Q: The target is a helix-turn-helix transcriptional regulator from Bacillales.

Target sequence: MNEMSEKIRIALIKKGMTLTQLAEKMGVSQPNLSKKLKRNNFNEEELRRIAKLLDMKYEAYFVMGDGTKI

Starting minibinder: SEEEEEEGAEEFIRFTVRYLAKRLEKNPGAEKEVLILVSKYAKGLPTKKLIRKFVKALAKVGLLAKIVRRAKREGKLKEAPEFFEAAAKLLQ

Backbone model:
Amino acid sequence: MNEMSEKIRIALIKKGMTLTQLAEKMGVSQPNLSKKLKRNNFNEEELRRIAKLLDMKYEAYFVMGDGTKI
Amino acid sequence: SEEEEEEGAEEFIRFTVRYLAKRLEKNPGAEKEVLILVSKYAKGLPTKKLIRKFVKALAKVGLLAKIVRRAKREGKLKEAPEFFEAAAKLLQ
Repeated sequence: MNEMSEKIRIALIKKGMTLTQLAEKMGVSQPNLSKKLKRNNFNEEELRRIAKLLDMKYEAYFVMGDGTKI
Repeated sequence: SEEEEEEGAEEFIRFTVRYLAKRLEKNPGAEKEVLILVSKYAKGLPTKKLIRKFVKALAKVGLLAKIVRRAKREGKLKEAPEFFEAAAKLLQ
């Protein structure tokens, strides 16, 4: 299971939102969204957009050996 | 296609019911949250066929009766009337 796609599915569940509802908000077909979830085929721009549509924050970092986030 | 849409929706339904079942197994106190999420999710399903599939999936994981009982107790059957009608039919 791809980690990010699973997080998106869980976010949908926590918001009580169906795949169809998210697809409509994104302006894509539900089969297209379903395939992207299966393949974890989301770039960072798409992830930020999904987060905005779900009223959530998307954050990403590299964490160095000393714990510094960049 | 309609077949691809149904397949994708069914896969997500199965994922959703498994997630909710695990959540309640680990946190029995989450029953009210699960009722709210199930009601919202059911209202968002685009067809009666998918609502029936969701009802059956919840029954298979042993959650359906618990959800219906909670909704009756809290007076929330009207939040997702088609879902609860289908659920009542299956449980009789």

A: All structures and binding effects here are computed estimates, with no experimental measurement behind them.

Q: What does Leu37Phe do in the binder's second helix?

A: The modelled interaction gets weaker, so the starting design remains the incumbent. Leucine lies against target Lys14, whereas the ring meets target Ile13 and Gly16. Binder Phe12 also loses touch with Ile13, suggesting that the extra bulk disturbs nearby packing.

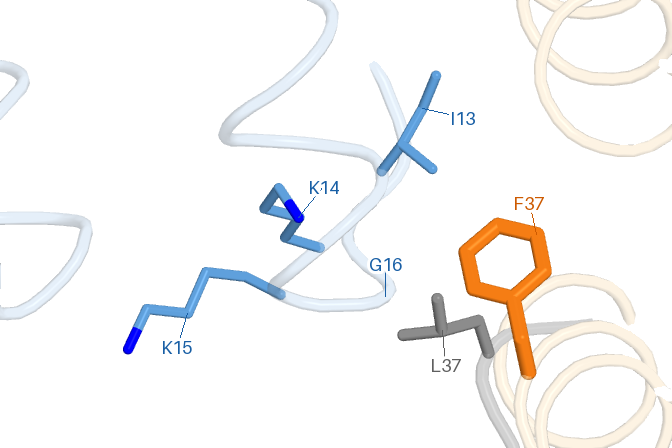
Leu37Phe, with the old side chain in gray, the new one in orange, and target Ile13, Lys14, Lys15 and Gly16 in blue. The close-ups each come from a single predicted structure, whose polar contacts are dashed; some don't hold up in repeat predictions, and the text doesn't count them.

Q: What about Glu11His with Tyr19Asn, both in the first helix?

A: This mutant ranks far lower and is dropped. Glu11 normally forms a salt bridge with target Lys38, and Tyr19 covers target Ile10 and Ile13. The mutant cannot be placed reliably, so its contacts are unknown. Losing the charge, the hydrophobic cover or both could be responsible.

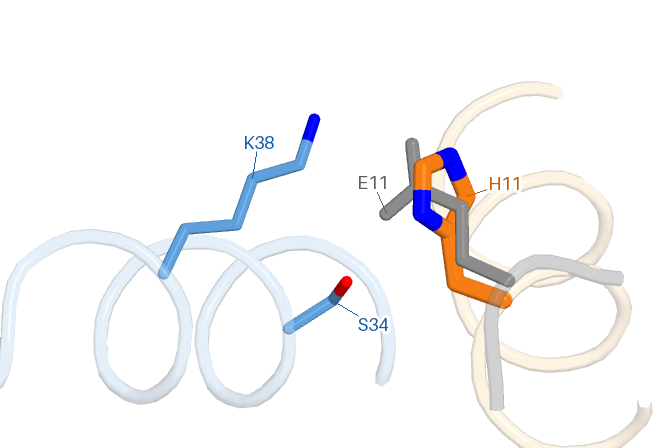
Glu11His, overlaid on the earlier design's pose, with target Ser34 and Lys38.

Q: And Glu4Ser with Phe15Trp, in the same helix?

A: The pair is predicted to diminish binding and is not kept. Serine retains Glu4's contact with target Pro31 but loses the salt bridge to target Lys35. Tryptophan meets the same target residues as phenylalanine: Glu6, Arg9, Ile10 and Ile13. Binder Phe12, Lys40 and Tyr41 also lose contacts, and neither mutation can be blamed alone.

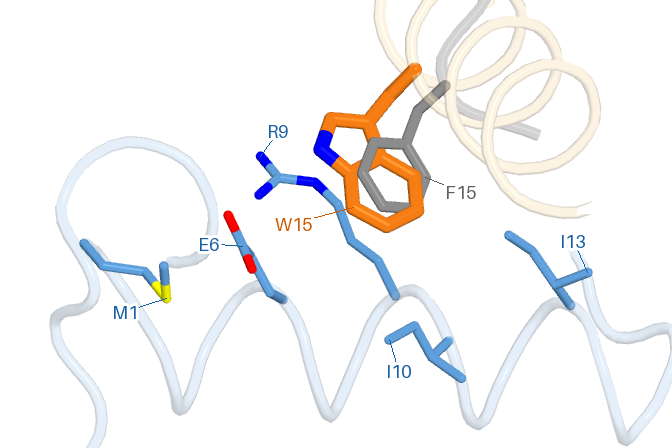
Phe15Trp beside target Glu6, Arg9, Ile10 and Ile13.

Q: How does Leu37Val fare?

A: It ranks about the same, so the incumbent stays. Valine keeps target Lys14 and adds Ile13, while binder Lys40 loses its hydrogen bond to the backbone of target Lys15. The position seems to accept a small aliphatic group more readily than a ring.

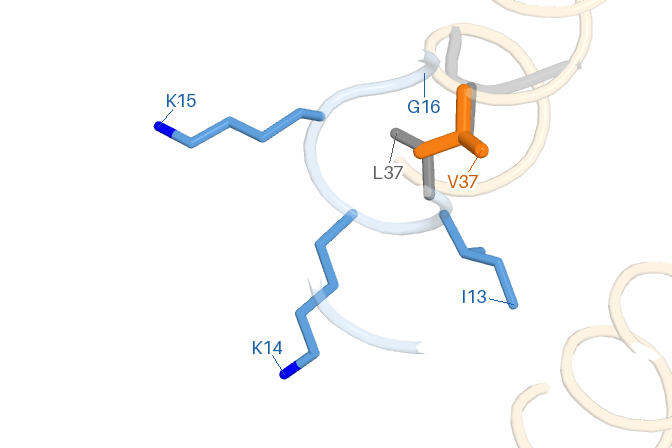
Leu37Val near target Ile13, Lys14, Lys15 and Gly16.

Q: What happens with Glu5Val in the first helix and Tyr41Gln in the second?

A: The modelled interface improves, and this mutant becomes the incumbent. Valine preserves the contact with target Pro31 and the hydrogen bond to target Gln30, which uses the binder's backbone and needs no polar side chain. At position 41, a ring resting on target Met17 and Thr18 gives way to an amide bonded to the Met17 backbone. That polar contact may help, but the mutations' effects cannot be separated.

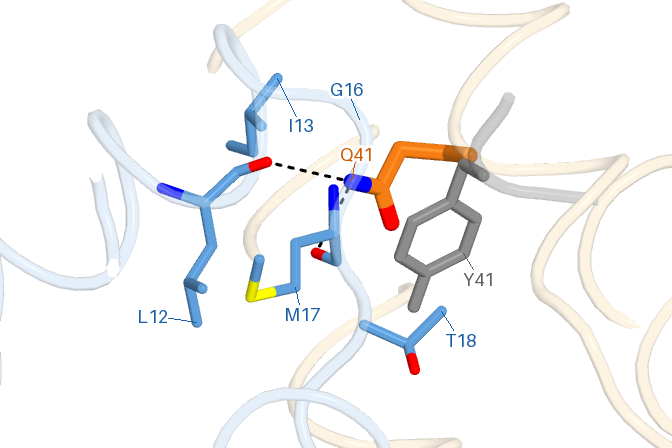
Tyr41Gln with target Gly16, Met17 and Thr18.

Q: Suppose that glutamine then changes, as Gln41Glu?

A: The predicted effect is negative, and glutamine stays. Glutamate still bonds to the backbone of target Met17 and also touches Gly16, so the contacts do not explain the decline. A charge here may be costly to shield from water.

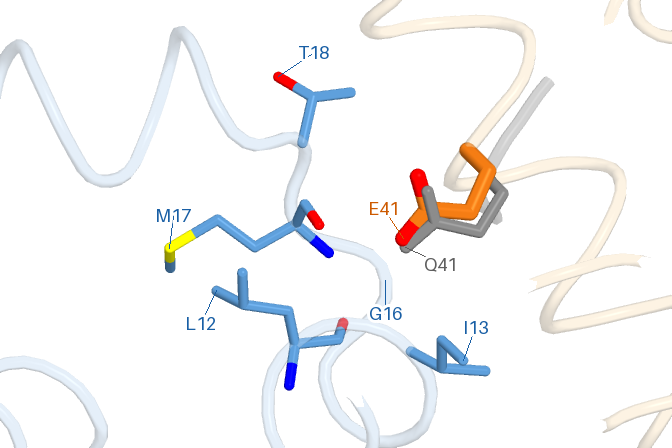
Gln41Glu with target Gly16, Met17 and Thr18.

Q: What does Gly8Leu do in the first helix?

A: The modelled interaction gets much weaker, so glycine is retained. It only grazes target Leu19, Gln30 and Ser34, while leucine presses against them. The apparent gap may be too tight for a large side chain when the helix sits close to the target.

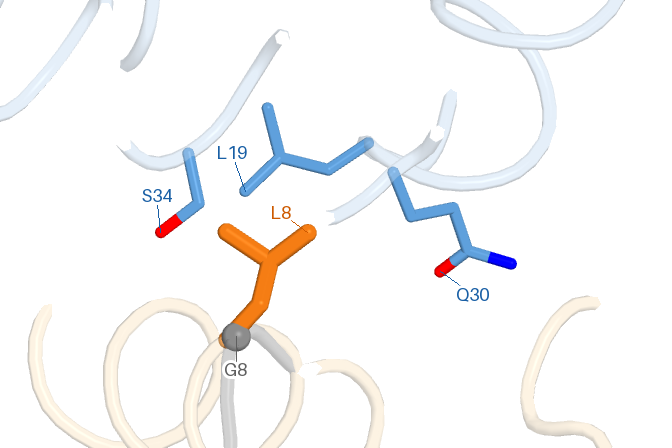
Gly8Leu facing target Leu19, Gln30 and Ser34.

Q: And Phe12His, a turn further along?

A: It is predicted to boost binding and joins the incumbent. Phenylalanine nestles among target Arg9, Leu12, Ile13 and Leu19. Histidine gives up Ile13, keeps the others and hydrogen-bonds to Arg9. This partly polar site seems to suit a side chain that can both pack and bond.

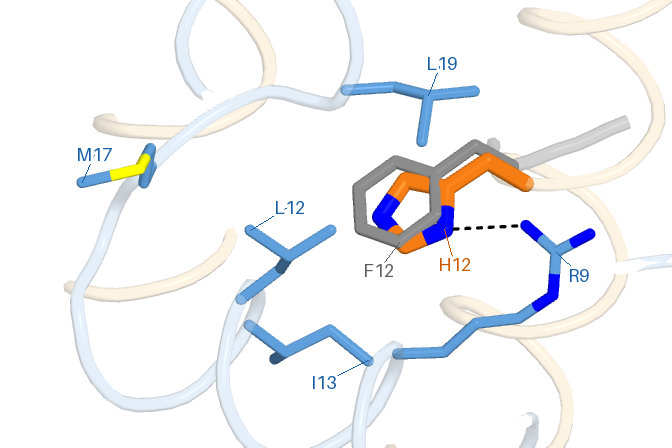
Phe12His among target Arg9, Leu12, Ile13, Met17 and Leu19.

Q: How about Gln41His with Gly44Asn, in the second helix?

A: The ranking hardly moves, and neither is adopted. Histidine loses glutamine's bond to the target Met17 backbone and finds no lasting partner. Asparagine rests against target Thr18, which glycine only brushes, and bonds to the target Gly16 backbone. The loss and gain may cancel.

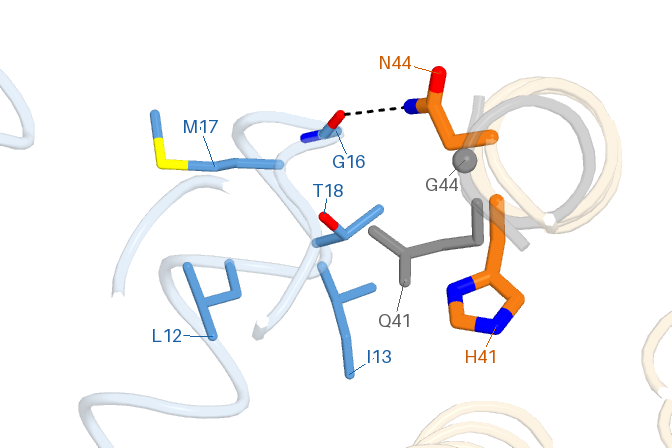
Gln41His and Gly44Asn near target Gly16, Met17 and Thr18.

Q: What comes of Ala9Glu in the first helix?

A: The modelled interaction gets stronger, making this the incumbent. Alanine scarcely reaches target Gln30. Glutamate lies along target Thr18 and Leu19, hydrogen-bonding to the backbone of Leu19 and Thr20 and to the side chains of Thr20 and Gln30. Those backbone groups sit near the start of a target helix, where free amide hydrogens typically welcome a carboxylate, which plausibly explains the gain.

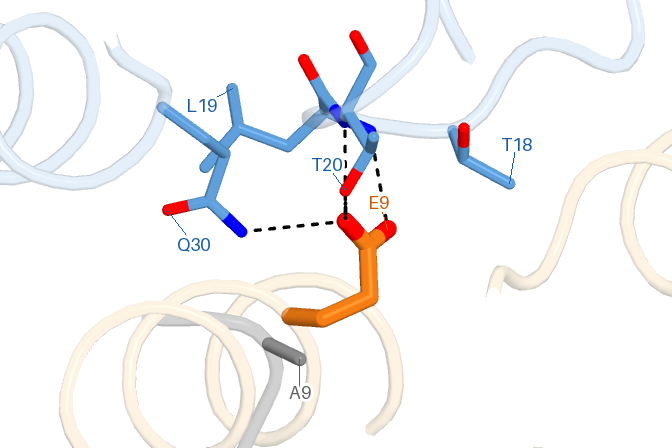
Ala9Glu with target Thr18, Leu19, Thr20 and Gln30.

Q: What about the charge reversal Lys40Glu in the second helix?

A: The predicted effect is about neutral, and lysine stays. Glutamate keeps the contact with target Gly16 but loses the hydrogen bond to the target Lys15 backbone, suggesting that this bond contributes little.

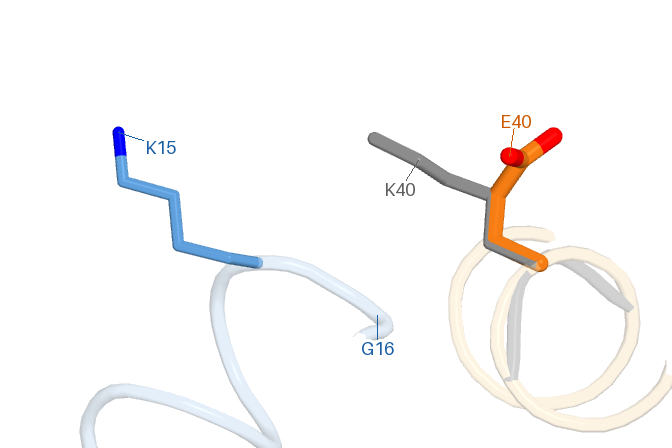
Lys40Glu beside target Lys15 and Gly16.

Q: And Phe15Tyr in the first helix?

A: It ranks roughly level with the incumbent, which keeps phenylalanine. Of target Glu6, Arg9, Ile10 and Ile13, the new ring retains only Arg9. Binder His12 loses its bond to that arginine, while binder Tyr19 gains contact with target Lys14. The contacts do not readily explain why the losses cost so little.

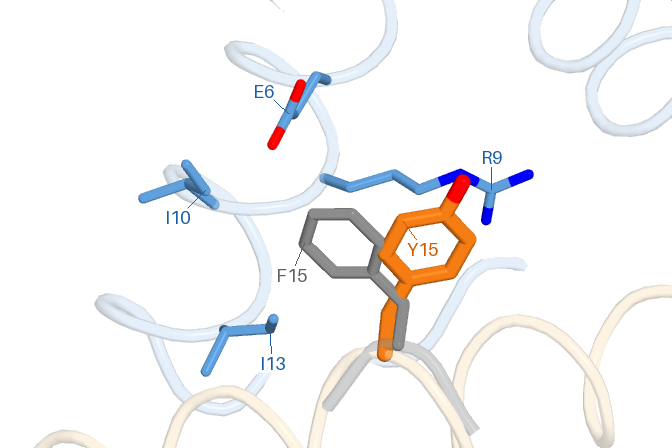
Phe15Tyr with target Glu6, Arg9, Ile10 and Ile13.

Q: How does Glu9Ile combined with Gly44Asp compare?

A: The modelled interface deteriorates, and the incumbent stands. Isoleucine cannot make glutamate's hydrogen bonds and only skims the target. Asp44 takes over the bonds to target Leu19 and Thr20, and the binder shifts, losing the backbone bond from its Val5 to target Gln30. The site appears to attract a carboxylate, but supplying one from the second helix does not compensate in this pair.

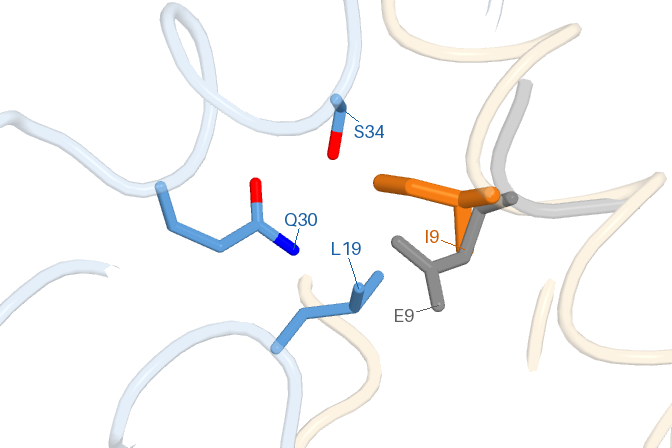
Glu9Ile, with the old binder overlaid on the new pose, near target Leu19, Gln30 and Ser34.

Q: What about His12Ala with the loop mutation Pro46Ser?

A: This mutant ranks lower and is set aside. In the incumbent, His12 touches target Arg9, Leu12 and Thr18 and bonds to Arg9 and the Met17 backbone. Alanine merely brushes Arg9, and binder Glu9 loses some contacts too. Serine forfeits proline's faint contact with target Thr20. Histidine's removal looks the likelier cause, though it is not isolated.

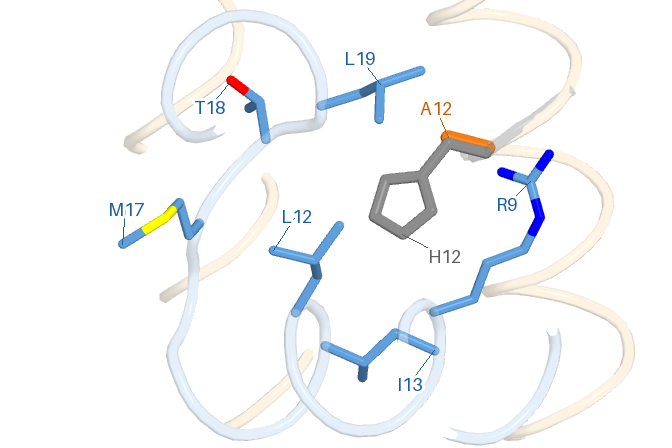
His12Ala among target Arg9, Leu12, Met17 and Thr18.

Q: And His12Glu with Leu37Ile?

A: Predicted binding is essentially unchanged, so neither is carried forward. Glutamate gives up histidine's bond to target Met17 but forms a salt bridge with target Arg9 and touches Leu19. Isoleucine meets target Ile13 in place of Lys14. A polar partner for Arg9 may be what matters at position 12, although the mutations could be offsetting each other.

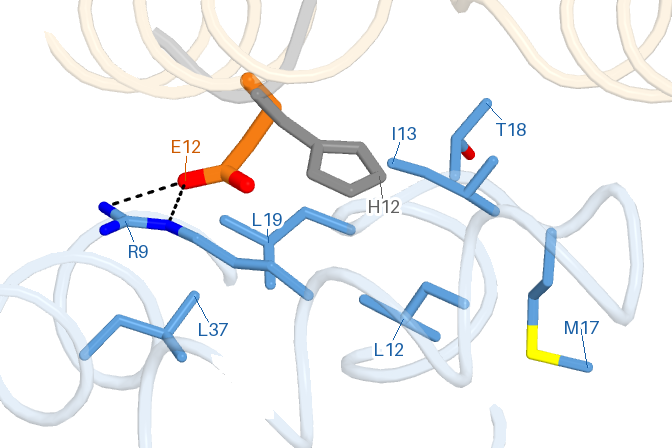
His12Glu among target Arg9, Leu12, Met17 and Leu19.

Q: What does Gly8Glu do?

A: It is predicted to diminish binding, and glycine stays. Where glycine makes only glancing contact, glutamate gains a hydrogen bond to target Ser34 and a salt bridge to target Lys38. However, binder Glu11 no longer lies against Lys38, and binder His12 loses its bond to target Arg9. As with leucine, a larger residue seems to cost more than its contacts return.

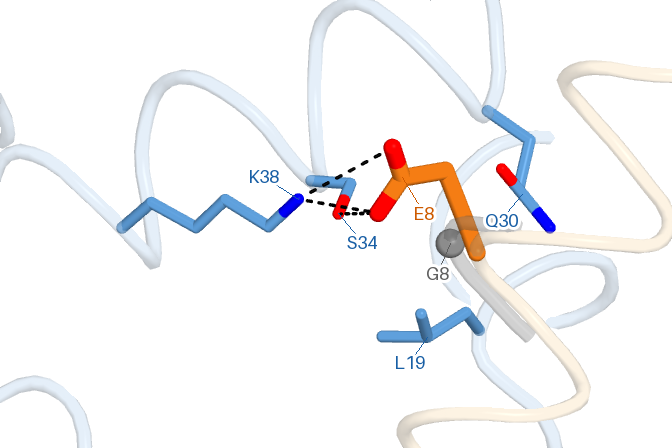
Gly8Glu facing target Leu19, Gln30, Ser34 and Lys38.

Q: How does Leu45Ser fare, in the loop after the second helix?

A: The modelled interaction gets weaker, so leucine is kept. It leans on target Thr18, which serine hardly reaches. Binder Glu9 also loses its packing against target Thr18 and Leu19 and its bond to the Leu19 backbone, so leucine may help hold that glutamate in place.

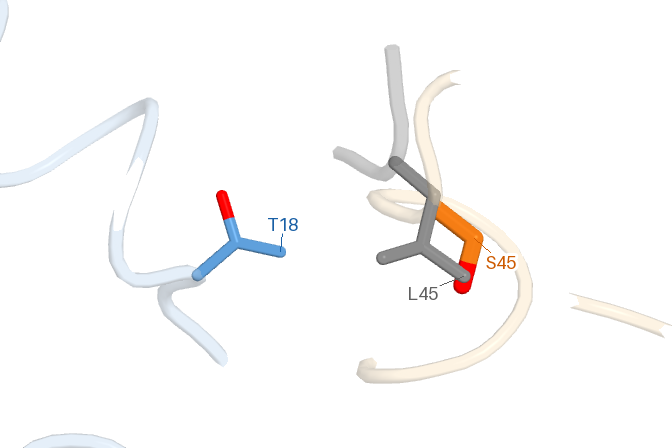
Leu45Ser beside target Thr18.

Q: Which design is best overall?

A: The incumbent carrying Glu5Val, Ala9Glu, Phe12His and Tyr41Gln. It ranks far higher than the start, and its interface is predicted with confidence.

Final sequence: SEEEVEEGEEEHIRFTVRYLAKRLEKNPGAEKEVLILVSKQAKGLPTKKLIRKFVKALAKVGLLAKIVRRAKREGKLKEAPEFFEAAAKLLQ

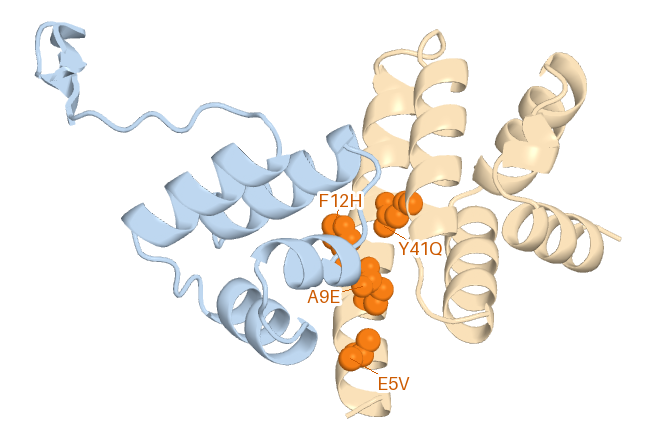
The final complex, with the target in pale blue, the binder in pale orange and the side chains that differ from the start as orange spheres.

Q: What does this target want from a binder?

A: The predictions favor a first helix that carries most of the interface, with well-placed polar groups. The clearest evidence is for glutamate at binder position 9, bonding to target Leu19, Thr20 and Gln30, and histidine at position 12, engaging target Arg9. Glutamate may also serve at 12.

The favored design covers target Ile10 and Ile13 with aromatic residues at binder positions 15 and 19, and offers binder Glu7 and Glu11 to target Lys38, though their individual contributions are unresolved. Elsewhere on the binder, the predictions favor an aliphatic residue at 37, leucine at 45 against target Thr18, and Val5 with Gln41, whose benefit is seen only as a pair. Position 40 tolerates either charge.

They disfavor replacing binder Gly8 with a large side chain, whether hydrophobic or charged, as well as phenylalanine at 37, glutamate at 41, serine at 45 and the joint loss of Glu11 and Tyr19.